A nanobody against proteasome assembly chaperone 4, step by step

The starting design is a nanobody modelled against the strands and neighbouring loops of proteasome assembly chaperone 4 from teleost fish. All structures and effects on binding here come from computation, not experiment.

Target sequence: MESGGGQSEPISVHDFSEKLLEQVVHFHVMKLRGGFFLWVGSSPVLSNVAVSMNSKFDTMPLSTLVLGDSSDTTPISLAQRLTMKTEKQVFVSYNLPMPDSSLTLLVEKRIKKEMELYPDKF

Starting nanobody: QLQLVESGGGLVQPGGSLRLSCAASGFTSSDFVSAWVRQPHGKGLEYIATIFPLSGIKYYSDSVKGRFTISRDNAKNTLYLQMNSLKPEDTAMYYCARLTVSDNKLNAYKGQGTQVTVSS

Modelled complex:
Amino acid sequence: MESGGGQSEPISVHDFSEKLLEQVVHFHVMKLRGGFFLWVGSSPVLSNVAVSMNSKFDTMPLSTLVLGDSSDTTPISLAQRLTMKTEKQVFVSYNLPMPDSSLTLLVEKRIKKEMELYPDKF
Amino acid sequence: QLQLVESGGGLVQPGGSLRLSCAASGFTSSDFVSAWVRQPHGKGLEYIATIFPLSGIKYYSDSVKGRFTISRDNAKNTLYLQMNSLKPEDTAMYYCARLTVSDNKLNAYKGQGTQVTVSS
Repeated sequence: MESGGGQSEPISVHDFSEKLLEQVVHFHVMKLRGGFFLWVGSSPVLSNVAVSMNSKFDTMPLSTLVLGDSSDTTPISLAQRLTMKTEKQVFVSYNLPMPDSSLTLLVEKRIKKEMELYPDKF
Repeated sequence: QLQLVESGGGLVQPGGSLRLSCAASGFTSSDFVSAWVRQPHGKGLEYIATIFPLSGIKYYSDSVKGRFTISRDNAKNTLYLQMNSLKPEDTAMYYCARLTVSDNKLNAYKGQGTQVTVSS
């Protein structure tokens, strides 16, 4: 029997959190070449995932929901705006239990602050 | 305990094809996003393709769309990447990855990888 296997190993993930509107919001960023995956949430769910990327034929990023409820456009909108800011491919998983526009704005502001503090993590 | 083992890499001429496999064991949850990523020598991880657990929706990076196909066999707990029309810029170490969330943390894992070299 040939030994070709290794054990799985963790991929580096940048973690931060902040209390926003009376709840603790956790953020996890996995950097990729030309992009990143951002998980935002307060519960242990991997859902509401959107992807956004620039198009060479359009000025607006192409964005779509790949997992979750189509009635919640928050992951699509956030991913699109982050692609516009960074010119990168962005995946967003958005898992906060009672989304509203005030919380979404604070979440986005906090992400942008982290990008300024730790640009190499995005 | 947790293992992801990639195989199927090798040396191939431009325009050729390879099929990569990723065998998984030791994982107790079925709620994984499964993906292929690659790392060209001296570069960071590049996203290639994803398959989502419930929907089965597949998504591809622009660099491989139309040339690569991700698929899975849940009974064998195996992930596949069919790579056609290979180019020298596809040369990289290829990893399968699994992403999940527990305790409000993103857990991302990859195996040791399988080398793909596209050269004339």

Numbering runs sequentially along each chain, without an antibody scheme. The binder's long third loop lays Val101 against target Trp39 and Pro44 to Leu46, and Leu106 against target Val13, His28 and Phe37. Binder Ala108 and Lys110 pair backbones with target Ile11 and Glu9. Elsewhere, binder Tyr47, Phe52 and Tyr59 cover a hydrophobic target patch that includes Val49, Val51, Val66, Leu67 and Phe91. Each step alters the running best, initially this design, and only improvements are carried forward.

Consider first glycine in place of Val33. Predicted affinity falls far below that of the running best. The valine rests on target Leu46, while the variant cannot be placed reliably. Glycine removes that hydrophobic contact and may also loosen the backbone.

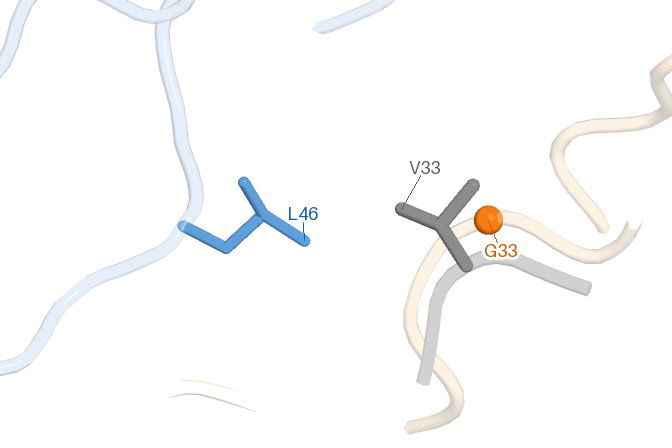
Glycine in place of Val33 beside target Leu46, with old side chains gray, new ones orange and target residues blue. Each close-up shows one of several predicted models, with close polar atoms joined by dashes; only those that persist from model to model count as bonds in the text.

With glutamate in place of Val101, the predicted interface is much worse than that of the running best. No dependable binding arrangement emerges. The valine's niche by target Trp39, Pro44, Val45 and Leu46 is largely nonpolar, so burying a charge there is probably costly.

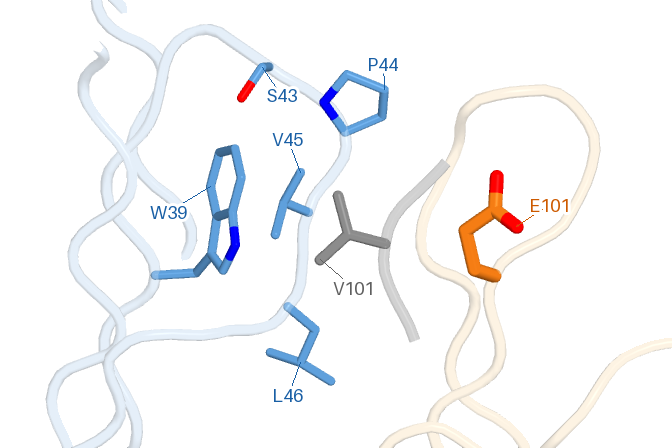
Glutamate in place of Val101, overlaid on the earlier pose, with target Trp39 and Ser43 to Leu46.

After tyrosine in place of Val33 and leucine in place of Tyr109, modelled binding is about on par with the running best. The binder sits differently, with Tyr33 lying against target Val45 and Leu46 and hydrogen bonding to the backbone of Pro44 and Leu46. Binder Leu109 loses the tyrosine's faint contact with target Ser8 to Ile11. Gains and losses may cancel, and neither change is kept.

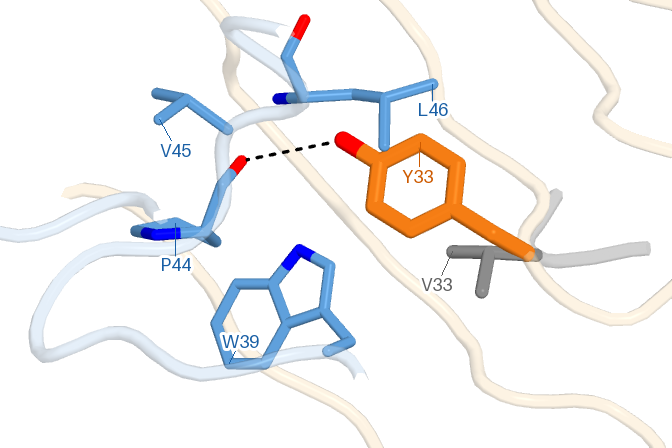
Tyrosine in place of Val33, the old binder overlaid on the new pose, with target Trp39 and Pro44 to Leu46.

Consider isoleucine in place of Asn104. Predicted affinity rises sharply. Both residues touch target His26 and Ser43 and make a backbone hydrogen bond to His28. Isoleucine gives up a hydrogen bond to the Ser43 backbone but reaches Trp39 and Ser42, suggesting that covering the aromatic ring is worth more. Elsewhere, binder Gln1 gains a hydrogen bond to target Gln7, and binder Glu46 loses its salt bridge with target Arg33. This becomes the running best.

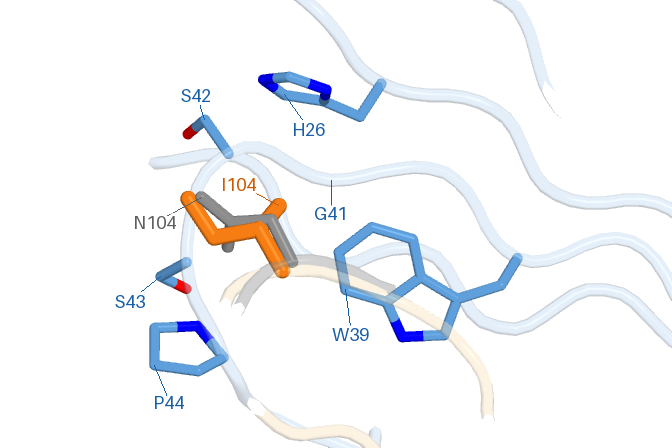
Isoleucine in place of Asn104, with target His26, Trp39, Ser42 and Ser43.

With glutamate in place of Asp103 and tyrosine in place of Leu106, the computed interface is far poorer than that of the running best. The variant has no convincing placement. Asp103 only grazes target Pro44, whereas Leu106 nestles among target Val13, His28 and Phe37. Tyrosine may crowd that site, though the two effects cannot be separated.

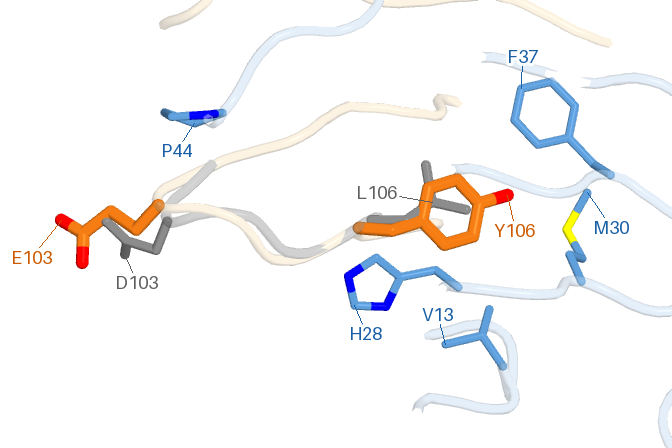
Tyrosine in place of Leu106 and glutamate in place of Asp103, with target Val13, His28, Phe37 and Pro44.

After tyrosine in place of Asp103 and asparagine in place of Ile104, expected binding is much weaker. How the variant sits is uncertain. Losing the isoleucine's contact with target Trp39 is a plausible cause, but a bulky ring near target Pro44 could contribute.

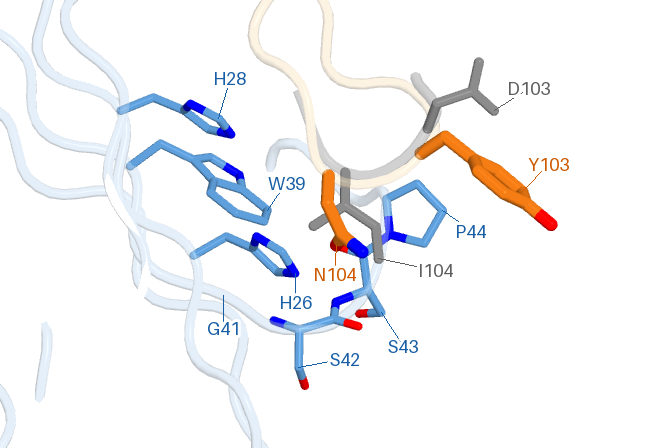
Asparagine in place of Ile104 and tyrosine in place of Asp103, with target His26, Trp39 and Pro44.

Consider asparagine in place of Thr50 with glutamate in place of Pro53. Predicted affinity rises, and both changes join the running best. Neither new residue holds a lasting contact with the target, and the proline's contact with target Leu67 disappears. Binder Tyr59 gains target Val66, while binder Val101 loses target Val45. The contacts do not clearly explain the gain, and neither change can claim it alone.

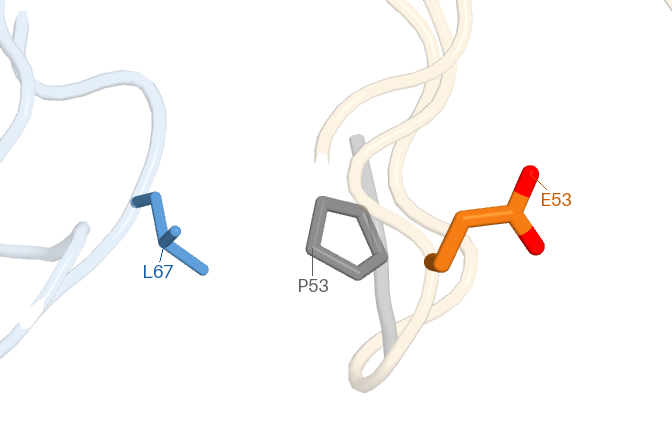
Glutamate in place of Pro53, with target Leu67.

With isoleucine in place of Ser102, the predicted interface is far worse than that of the running best. Serine just brushes target Pro44, and isoleucine finds no steady partner. So small a difference in contacts leaves the loss unexplained.

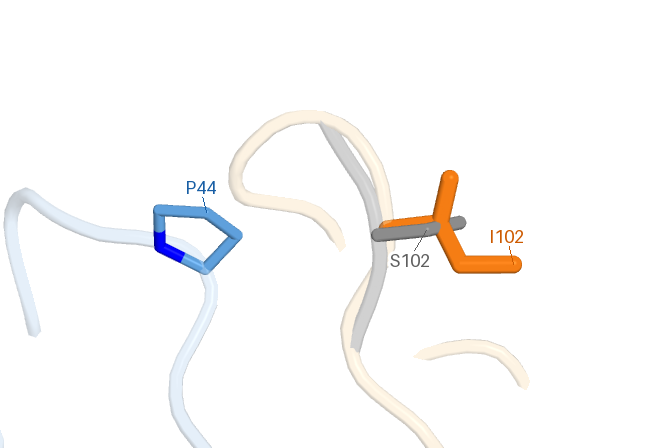
Isoleucine in place of Ser102, with target Pro44.

After asparagine in place of Ile104, this time alone, modelled binding drops steeply. The binder no longer has a well-defined position. This reversal isolates residue 104 and supports the inference that the surface around target His26 and Trp39 prefers a hydrophobic side chain to an amide.

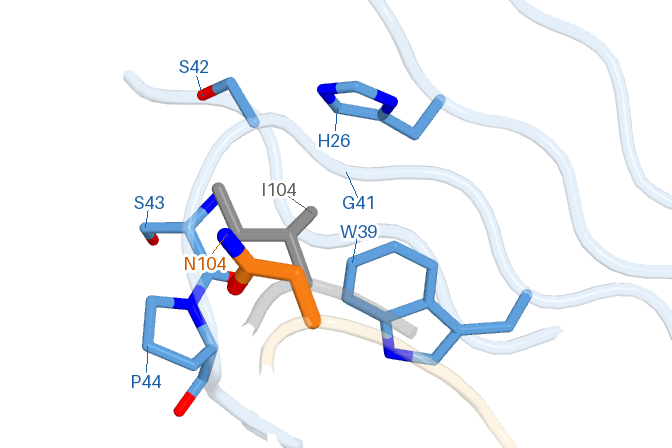
Asparagine in place of Ile104, with target His26, Trp39, Ser42 and Ser43.

Consider asparagine in place of Tyr59. Relative to the running best, predicted affinity is lowered. Tyrosine spans target Val51, Val66 and Phe91, but asparagine keeps only Val66. It is probably too short and polar to cover this patch.

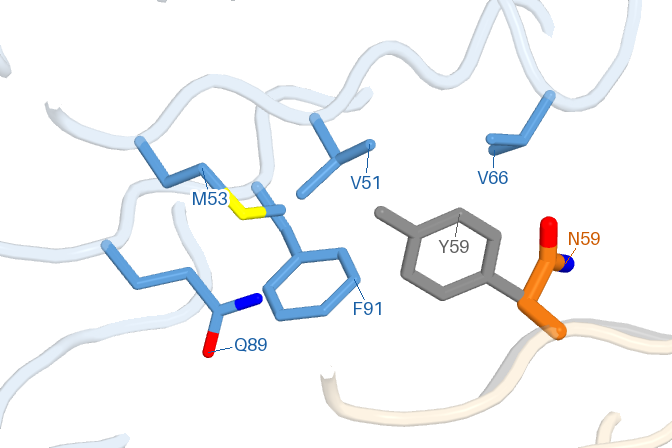
Asparagine in place of Tyr59, with target Val51, Val66 and Phe91.

With threonine in place of Ile57, the computed interface is much worse. Isoleucine skims target Val66 and Leu67, and threonine skims only Val66, although binder Val101 and Ile104 pick up target Val45 and Pro44, respectively. The patch's rim may favor a nonpolar neighbour, but such light contacts hardly account for the size of the loss.

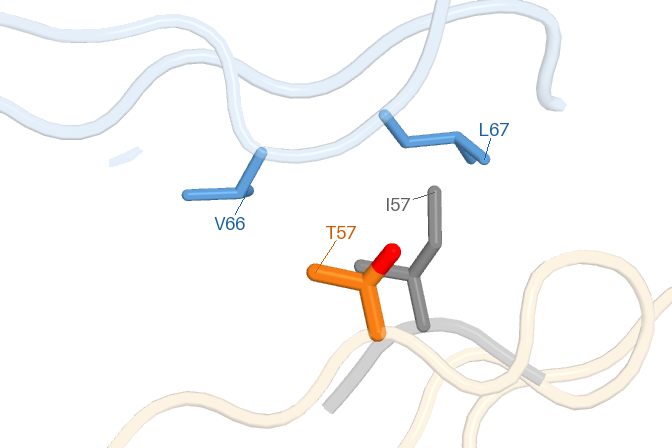
Threonine in place of Ile57, with target Val66 and Leu67.

After tyrosine in place of Asp31, expected binding is far below that of the running best. Aspartate makes only glancing contact with target Leu46, and the variant cannot be positioned with confidence. The contacts offer no clear reason.

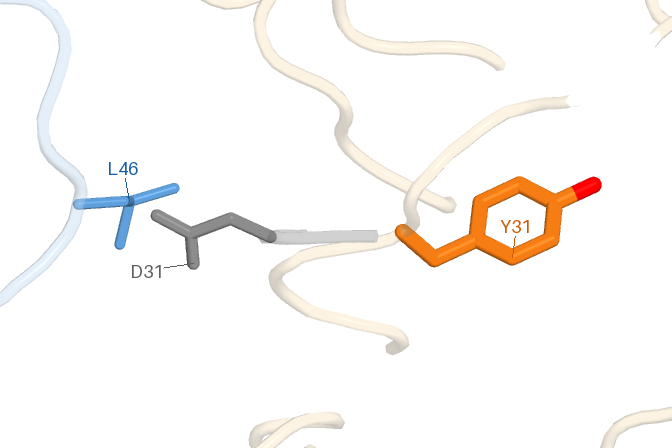
Tyrosine in place of Asp31, overlaid on the earlier pose, with target Leu46.

Consider serine in place of Asp31. Predicted affinity is greatly lowered. Serine still grazes target Leu46, but binder Lys43 loses contact with target Arg33, and binder Gln112 loses its hydrogen bond to target Glu9. Since large and small replacements both fare badly, aspartate may matter for its charge or for shaping its own loop.

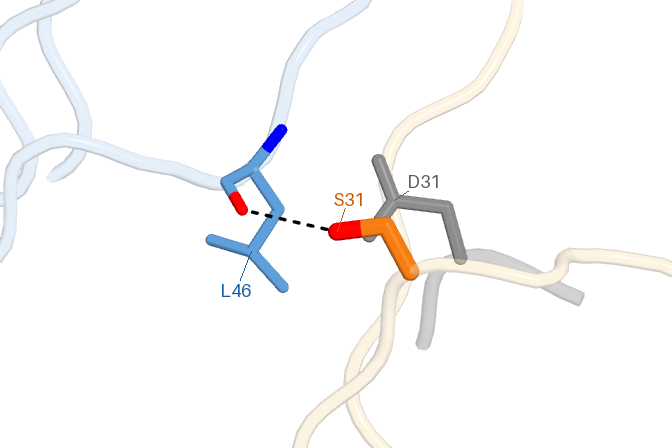
Serine in place of Asp31, with target Leu46.

With isoleucine in place of Phe52, the modelled interface is far poorer than that of the running best. The ring covers target Val49, Val66 and Leu67, while isoleucine reaches only Leu67. This position seems to need breadth as well as hydrophobicity.

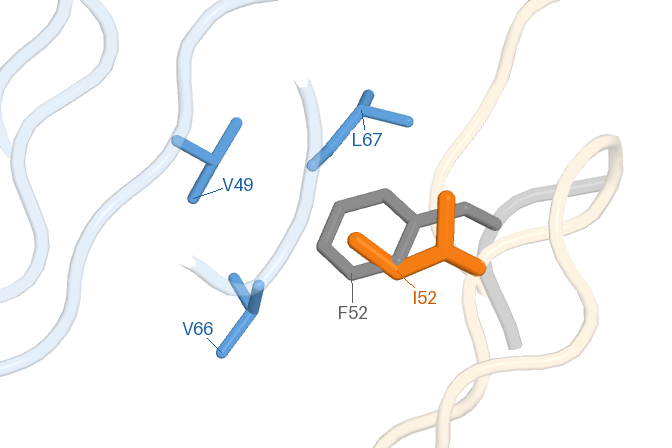
Isoleucine in place of Phe52, with target Val49, Val66 and Leu67.

After threonine in place of Ser55 and leucine in place of Asp103, predicted binding is much weaker. The original residues lightly touch target Leu67 and Pro44, respectively, and the variant yields no trustworthy arrangement, so the contacts explain little. Each replacement of Asp103 comes with a second change, leaving its own role unresolved.

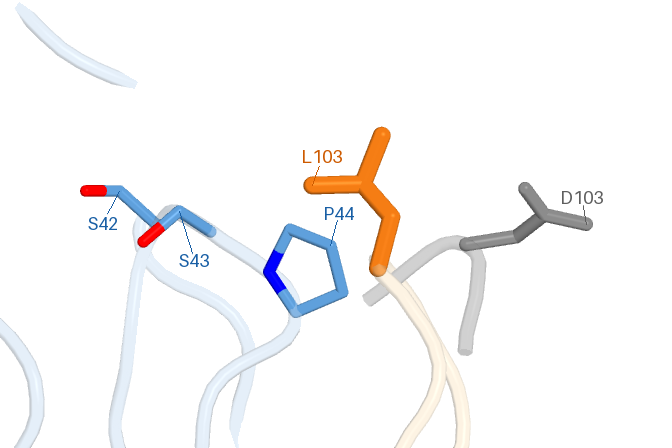
Leucine in place of Asp103, with target Ser42, Ser43 and Pro44.

Consider glycine in place of Ala108 with arginine in place of Tyr109. Predicted affinity falls sharply, and the binder's placement becomes uncertain. Alanine pairs backbones with target Ile11 and rests against it, while tyrosine leans on target Pro10 in the running best. Flexible glycine could weaken the pairing, and arginine may suit the proline less well than a ring does. Either or both could be responsible.

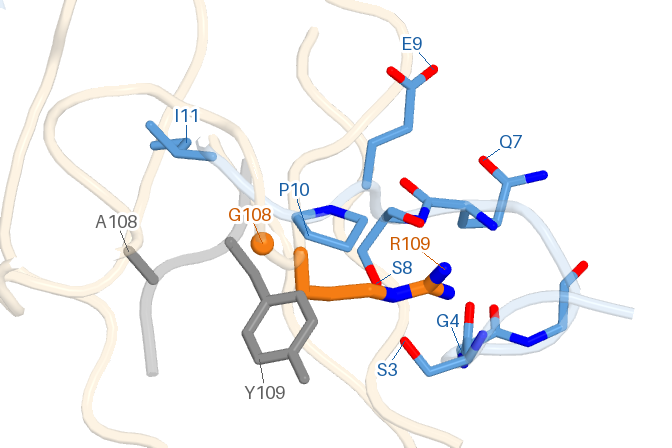
Glycine in place of Ala108 and arginine in place of Tyr109, overlaid on the earlier pose, with target Ser8 to Ile11.

The best design overall carries asparagine in place of Thr50, glutamate in place of Pro53 and isoleucine in place of Asn104. Its interface is confidently modelled, and its predicted binding is far better than the starting design's.

Final nanobody: QLQLVESGGGLVQPGGSLRLSCAASGFTSSDFVSAWVRQPHGKGLEYIANIFELSGIKYYSDSVKGRFTISRDNAKNTLYLQMNSLKPEDTAMYYCARLTVSDIKLNAYKGQGTQVTVSS

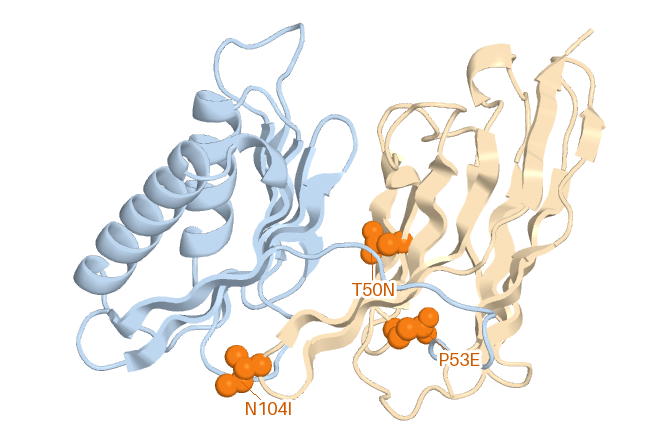
The whole final complex, with the target pale blue, the binder pale orange and side chains that differ from the start as orange spheres.

The predictions favor a binder that covers two largely hydrophobic areas of this target. Around target Trp39 and Phe37, they favor aliphatic side chains at binder 101, 104 and 106, with Ile104 the clearest single gain. Over target Val49, Val51, Val66, Leu67 and Phe91, they favor broad aromatic rings at binder 52 and 59, flanked by Tyr47 and Ile57. The best model also keeps binder Val33 on target Leu46, and backbone pairing from binder Leu45, Ala108 and Lys110 to target Arg33, Ile11 and Glu9.

The predictions argue against putting charged or small polar side chains on those hydrophobic areas, shrinking the rings, or using glycine at binder 33. They also favor keeping binder Asp31, Ser102 and the Asn50 and Glu53 pair, which shows that a residue with little target contact is not necessarily free to change.